# Nanobody replacements against a GAF domain-containing protein

The target is a GAF domain-containing protein from Eisenbacteria bacterium.

Target sequence: MASVAAVLYDRMDDVSFCGFYRVTEPDELVIGPYQGPVGCLRIAFGRGVCGAAAKETRSVLVPDVHAFPGHIACDASSRSELVVPVISGDGTLLAVLDLDSRSPARFDEHDQTELEALLRQVFS

Starting nanobody, numbered sequentially rather than by an antibody scheme: QVQLVESGGGLVQTGGSLRLSCAASGRTSSIYYMGWFRQAPGKEREFVSSIFLINGITFYANSVKGRFTISRDNAKNTVYLQMNSLKAEDTAVYYCAALESPYFSPFRAEDYDYWGQGTQVTVSS

Modelled complex:
Amino acid sequence: MASVAAVLYDRMDDVSFCGFYRVTEPDELVIGPYQGPVGCLRIAFGRGVCGAAAKETRSVLVPDVHAFPGHIACDASSRSELVVPVISGDGTLLAVLDLDSRSPARFDEHDQTELEALLRQVFS
Amino acid sequence: QVQLVESGGGLVQTGGSLRLSCAASGRTSSIYYMGWFRQAPGKEREFVSSIFLINGITFYANSVKGRFTISRDNAKNTVYLQMNSLKAEDTAVYYCAALESPYFSPFRAEDYDYWGQGTQVTVSS
């Protein structure tokens, strides 16, 4: 996890946060290895973008946080976000990978597809 | 509920253009994305383009960037796909789709809630 976060943060332009939130209890994410400013430490399943991705076990995209009036971000400077679930070879949710940018619409279909493939290869 | 009706498909030569339309009706105020997917024979349905209806942010598959443009007319609840510089590999049934969830990614067909019947696009050389 730590090396993946560091490599992605270094290689992806315009990313302000890159980190993992780990499943340590049945309905809770806890901050794992990350790059960028300090974020939320604990996130309940179903809360926010990371919580939604964990609850649904699906990738979640927020193209512009300013267009979502009820959106709660751990970093007030974040404008867009992509969260990708980390699933083990047996189908167990291990974590979510969270990417934030200060630019709106930073993340696209190619980013999501490549990250999903990477996480399957590394964590299966 | 939401109904989606596509139009504008047809037969065109390589290098040509087509414009697809998708009219949405019913309970459209809850829709966050509208988009286009396509399915060639023997292949899975693949993402083409989508538009975030709140502020008009657009997304494209890499295979169509620079050739296809998605747009909308909010007054008519209609989205369009302008397809330029068409290639043989663009031959497929094109489906309009609508997504009600603000959090699901607009790139995965299984996350979309409503689908049109599809319109055939055939590009011949």

Every structure and effect described here comes from computational prediction, not measurement.

## The CDR2 and CDR3 contacts

The binder is first changed by I57->T and L99->R, and predicted binding is greatly impaired. Binder I57 originally rests against target P63 and A105, while L99 has no steady partner. The variant cannot be placed reliably, so a loss of nonpolar packing is only a possible cause. The starting design remains the running best.

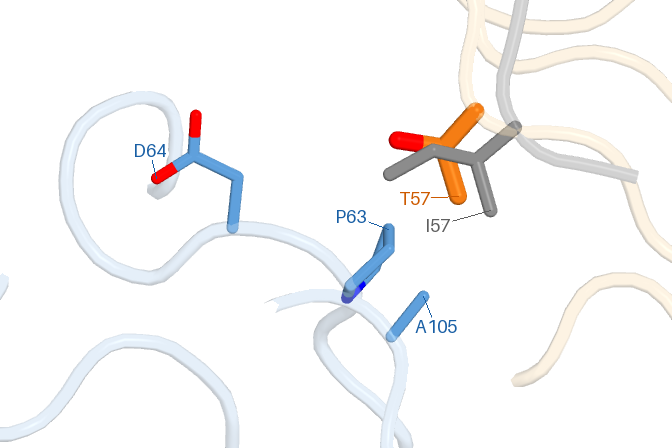
I57->T is shown with the old side chain gray, the new one orange, and target P63, D64 and A105 blue. Throughout, dashed lines are the polar contacts of just the one model drawn; some don't hold up in repeat predictions, and the text doesn't count them.

Y32->K, F52->M, Y103->R and R108->Y leave a much weaker predicted binder. In the running best, Y32 grazes target F68, F52 covers target P63, A67 and F68, Y103 meets target A52 and V60, and R108 pairs with target E116. No dependable arrangement emerges afterwards. Arginine may suit the nonpolar patch at target V60 poorly.

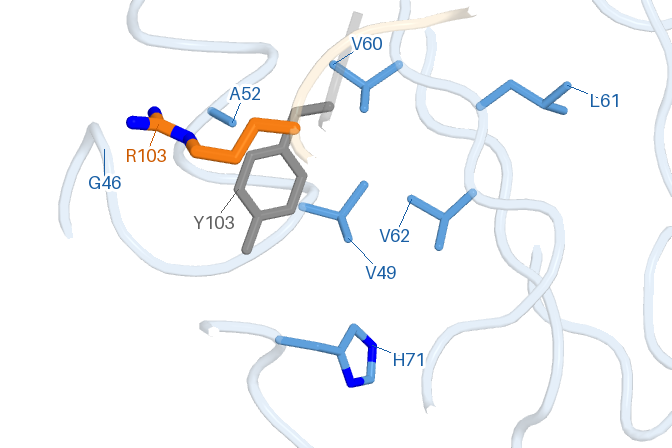
Y103->R is shown with target residues including V49, A52, V60 and L61.

Once F52->M and F107->N are introduced, the nanobody is expected to bind far more weakly. Binder F107 lies across target L61, D108, E109 and Q112, a surface that a small, polar asparagine probably cannot cover. However, the F52 ring disappears too, and the new contacts are uncertain.

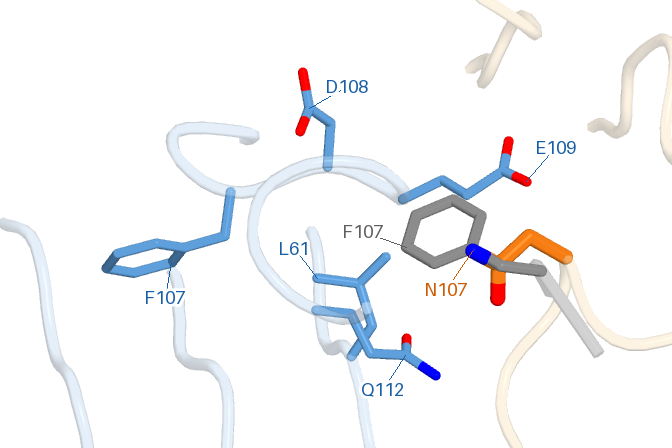
Binder F107->N appears beside target L61, F107, D108, E109 and Q112.

With F52->L and R108->N, the modelled interaction is strongly disfavoured. Leucine lacks the flat face that binder F52 offers target P63 and F68, and asparagine cannot form a salt bridge with target E116. Without a trustworthy model of the complex, either loss could be responsible.

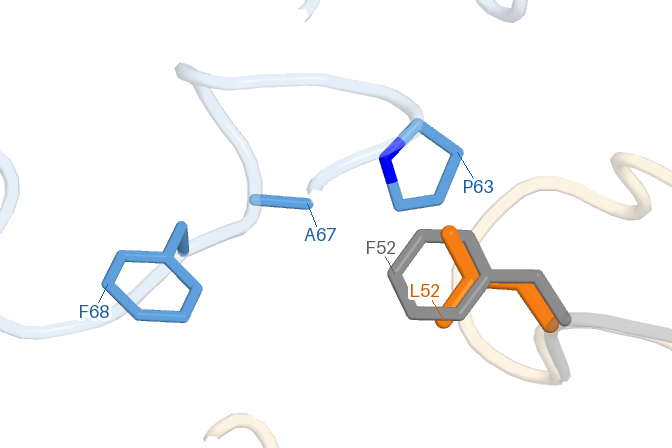
F52->L is drawn with target P63, A67 and F68.

The next design carries N55->R, I57->L, Y103->R and D111->K, and a large predicted impairment follows. Beforehand, binder N55 hydrogen-bonds to target D64, I57 and Y103 supply packing, and D111 pairs with target R58. The new placement is unresolved, though a lysine near target R58 might be repelled.

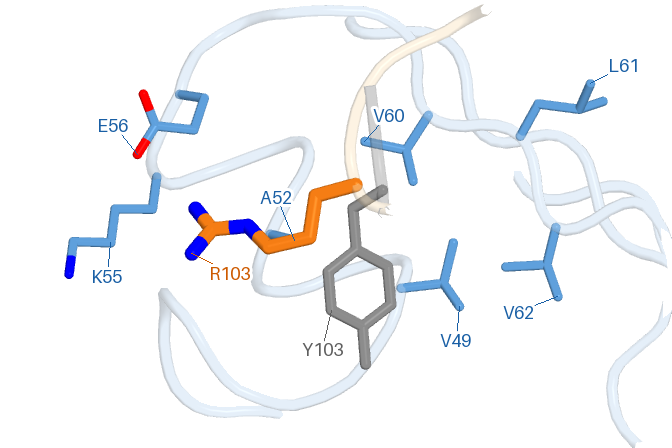
Y103->R, with the variant laid onto the earlier design's pose, is shown near target A52, E56 and V60.

I57->V and S101->D make the nanobody a far weaker binder in the prediction. Valine shortens the side chain touching target P63 and A105, while aspartate adds charge at a position with no steady contact. The variant has no reliable docking, and the old contacts do not explain so large an effect.

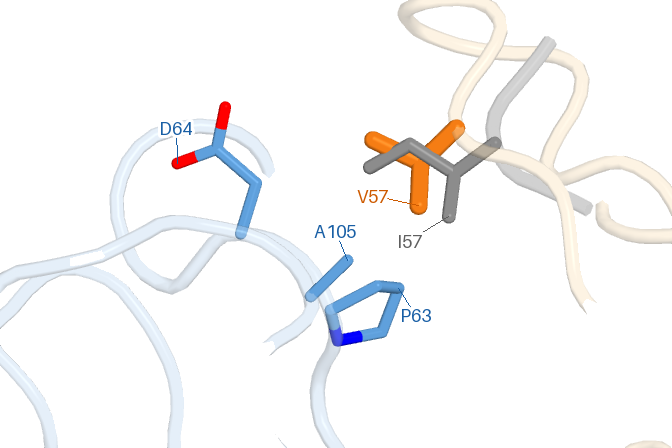
I57->V is shown beside target P63, D64 and A105.

## The aromatic side chains and their neighbours

Once Y33->P, F52->I, Y103->F and P106->F are in place, computed binding becomes much weaker. Binder Y33 and F52 originally share target P63, Y103 meets target A52 and V60, and P106 sits on target L61. Adding one proline and removing another could reshape the loops, but the resulting geometry is uncertain.

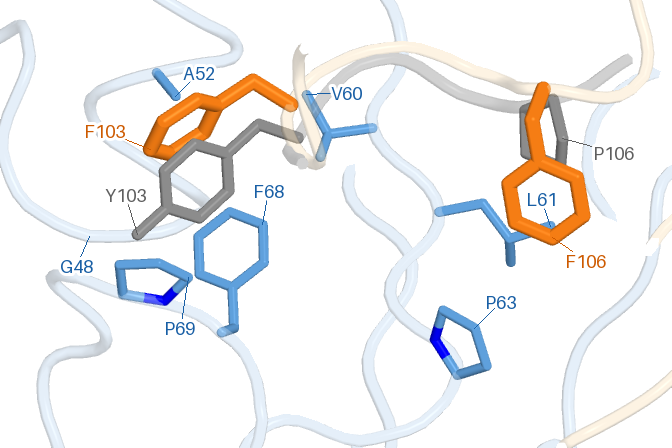
Y103->F and P106->F appear with target residues including A52, V60, L61 and F68.

Under F52->Y and F104->Y, interaction is predicted to be disfavoured. Each replacement adds only a hydroxyl, one to the ring against target P63, A67 and F68, the other to the ring against target E56 and R58. Either might be awkward to bury, although the variant's contacts cannot be read with confidence.

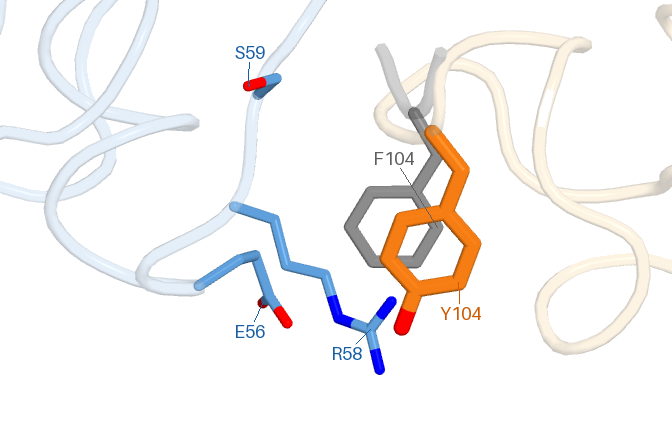
F104->Y is drawn with target E56, R58 and S59.

The binder is changed by L99->M and A109->P, and modelled binding suffers greatly. Neither original residue touches the target consistently, and the variant finds no convincing placement, so contacts offer no explanation. Proline may restrict the shape of CDR3.

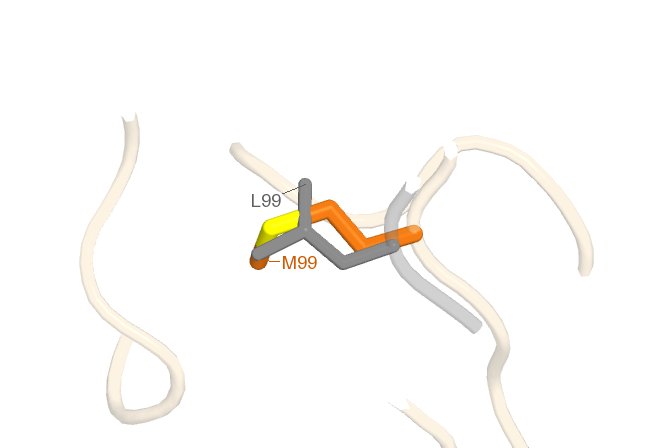
L99->M is shown with no target residue close enough to draw.

Y32->V and F52->N leave a binder expected to be much weaker. Binder Y32 only brushes target F68, whereas F52 lies against target P63, A67 and F68. Asparagine plausibly suits this nonpolar patch poorly, though the new contacts are unknown. The starting design is still the running best.

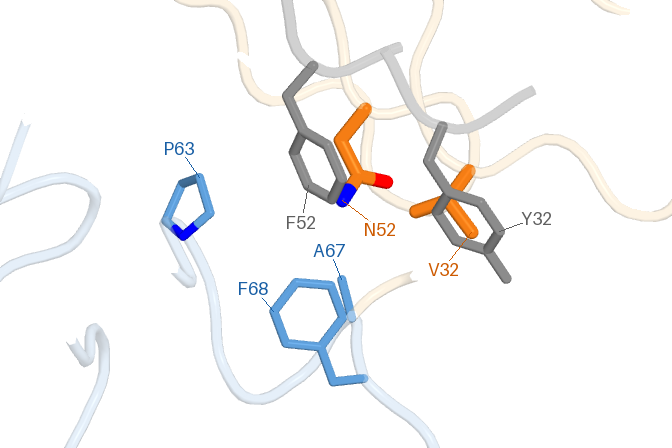
F52->N and Y32->V appear beside target P63, A67 and F68.

Once Y103->M and D111->Y are introduced, the nanobody becomes a tighter predicted binder, and this design is the new running best. Where binder Y103 meets target A52 and V60, M103 reaches target V49, V60 and F68 and forms a backbone-to-backbone hydrogen bond with target L61. Binder Y111 gives up aspartate's salt bridge to lie against target R58 and S59, hydrogen-bonding to the S59 backbone.

Binder S105 also gains contact with target S59, while Y33 loses its packing against target P63, and F52 against target A67. Flexible methionine may let CDR3 settle along the target strand, but neither replacement is tested alone.

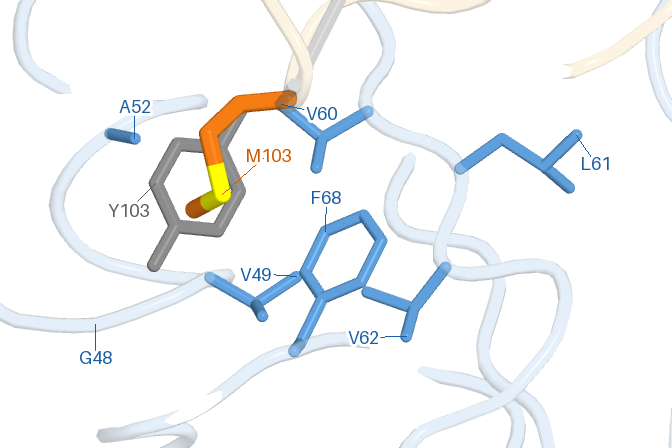
Y103->M is shown with target residues including V49, V60, L61 and F68.

## The target's D64 to F68 stretch and E56/R58 surface

With Y32->W and N55->L, predicted interaction is essentially unaffected. Binder W32 reaches target F68, where Y32 has no steady contact, and L55 rests on target D64 and A67, which N55 only skims. Binder F52 regains target A67, but M103 loses target F68, so gains and losses may cancel. Neither replacement is carried forward from this design.

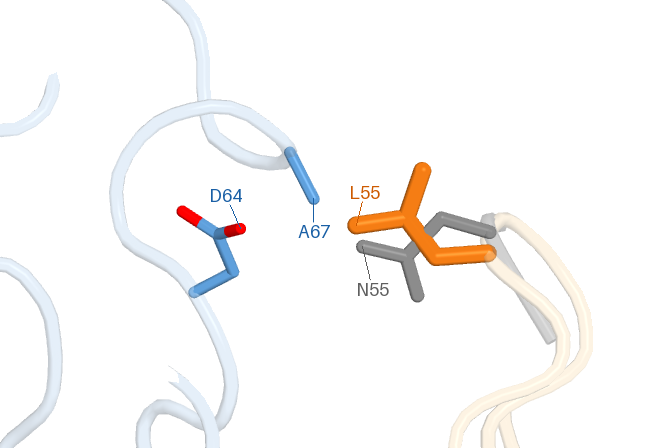
N55->L is drawn beside target D64 and A67.

The running best is changed by F52->L and F104->M, and computed binding is impaired. Binder M104 keeps the contacts of F104 with target E56 and R58, whereas L52 hardly reaches target P63, on which F52 sits. That points to the lost ring at position 52, without proving it responsible.

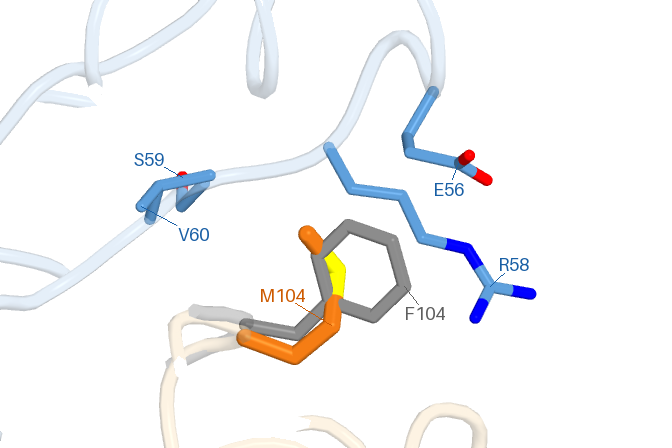
F104->M appears with target E56, R58, S59 and V60.

I31->T, I54->P, N55->L and F104->L leave a stronger predicted binder, and all four enter the running best. Binder position 31 has no steady contact either way, and P54 touches target A67 less than I54 does. L55 turns a glancing contact with target D64 and A67 into packing, F52 recovers target A67, and L104 retains target E56 and R58. A better-seated CDR2 is plausible, but L55 has already appeared in a design with no net gain.

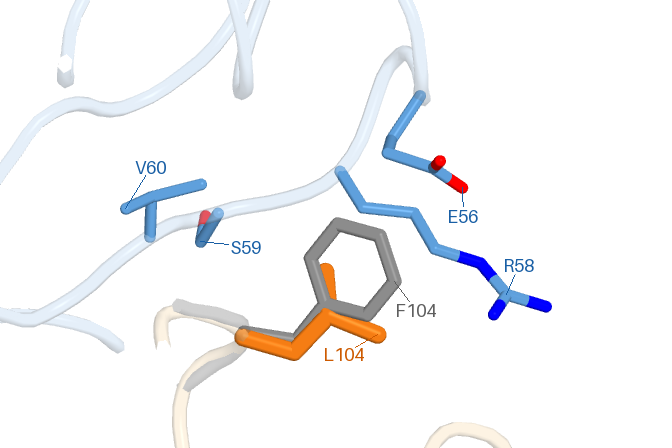
F104->L is shown beside target E56, R58, S59 and V60.

Once Y32->W and Y33->N are added, modelled binding becomes tighter, and both are kept. Binder W32 gains contact with target F68, while N33 gives up tyrosine's faint touch on target L61 and P63. Binder F59 now also meets target A105 and D108, and M103 reaches target I72. A smaller neighbour may help accommodate tryptophan, though the background also differs from the earlier W32 design.

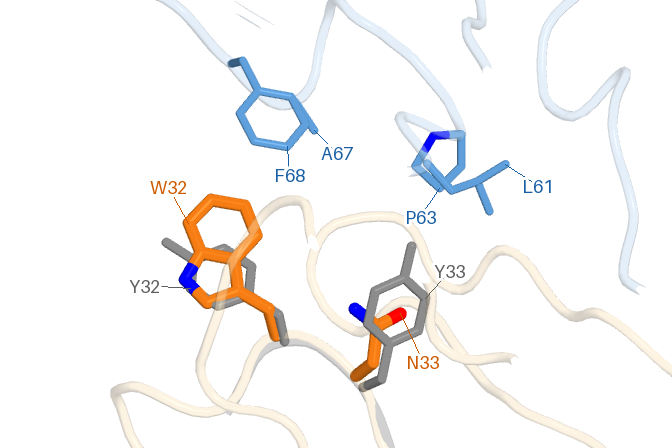
Y32->W and Y33->N are drawn with target L61, P63, A67 and F68.

## The whole interface

This last design is the overall best, with a confidently modelled interface and far better predicted binding than the start. It carries I31->T, Y32->W, Y33->N, I54->P, N55->L, Y103->M, F104->L and D111->Y.

Final sequence: QVQLVESGGGLVQTGGSLRLSCAASGRTSSTWNMGWFRQAPGKEREFVSSIFLPLGITFYANSVKGRFTISRDNAKNTVYLQMNSLKAEDTAVYYCAALESPMLSPFRAEYYDYWGQGTQVTVSS

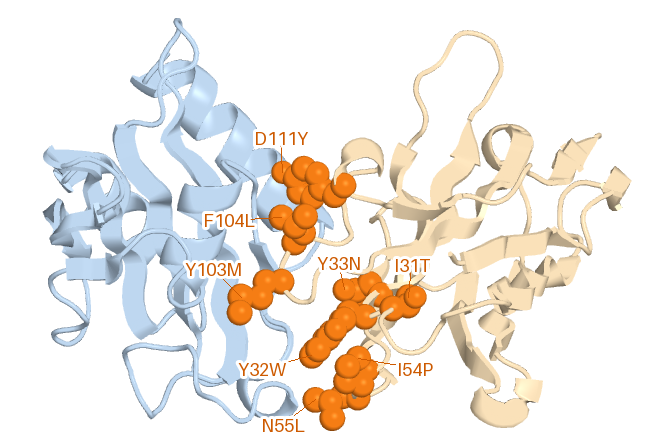
The final complex shows the target pale blue, the binder pale orange, and side chains that differ from the start as orange spheres.

The predictions favour nonpolar coverage of the target's V60 to F68 region. On the binder, that means flexible M103, aromatic W32, F52 and F59, and aliphatic L55 and I57, with P106 and F107 over target L61. They also favour CDR3 hydrogen bonds to the backbone of target S59 and L61, with binder Y111 and L104 against target R58. Positive binder residues complement the acidic patch, K65 pairing with target D108, and R108 with target E109 and E116.

Replacing binder F52, I57, F107 or R108, placing positive charge at 103 or 111, or altering L99 accompanies weaker predicted binding wherever it is tried. These are changes to avoid, although every design combines replacements, so the evidence is firmer for combinations than for any single residue.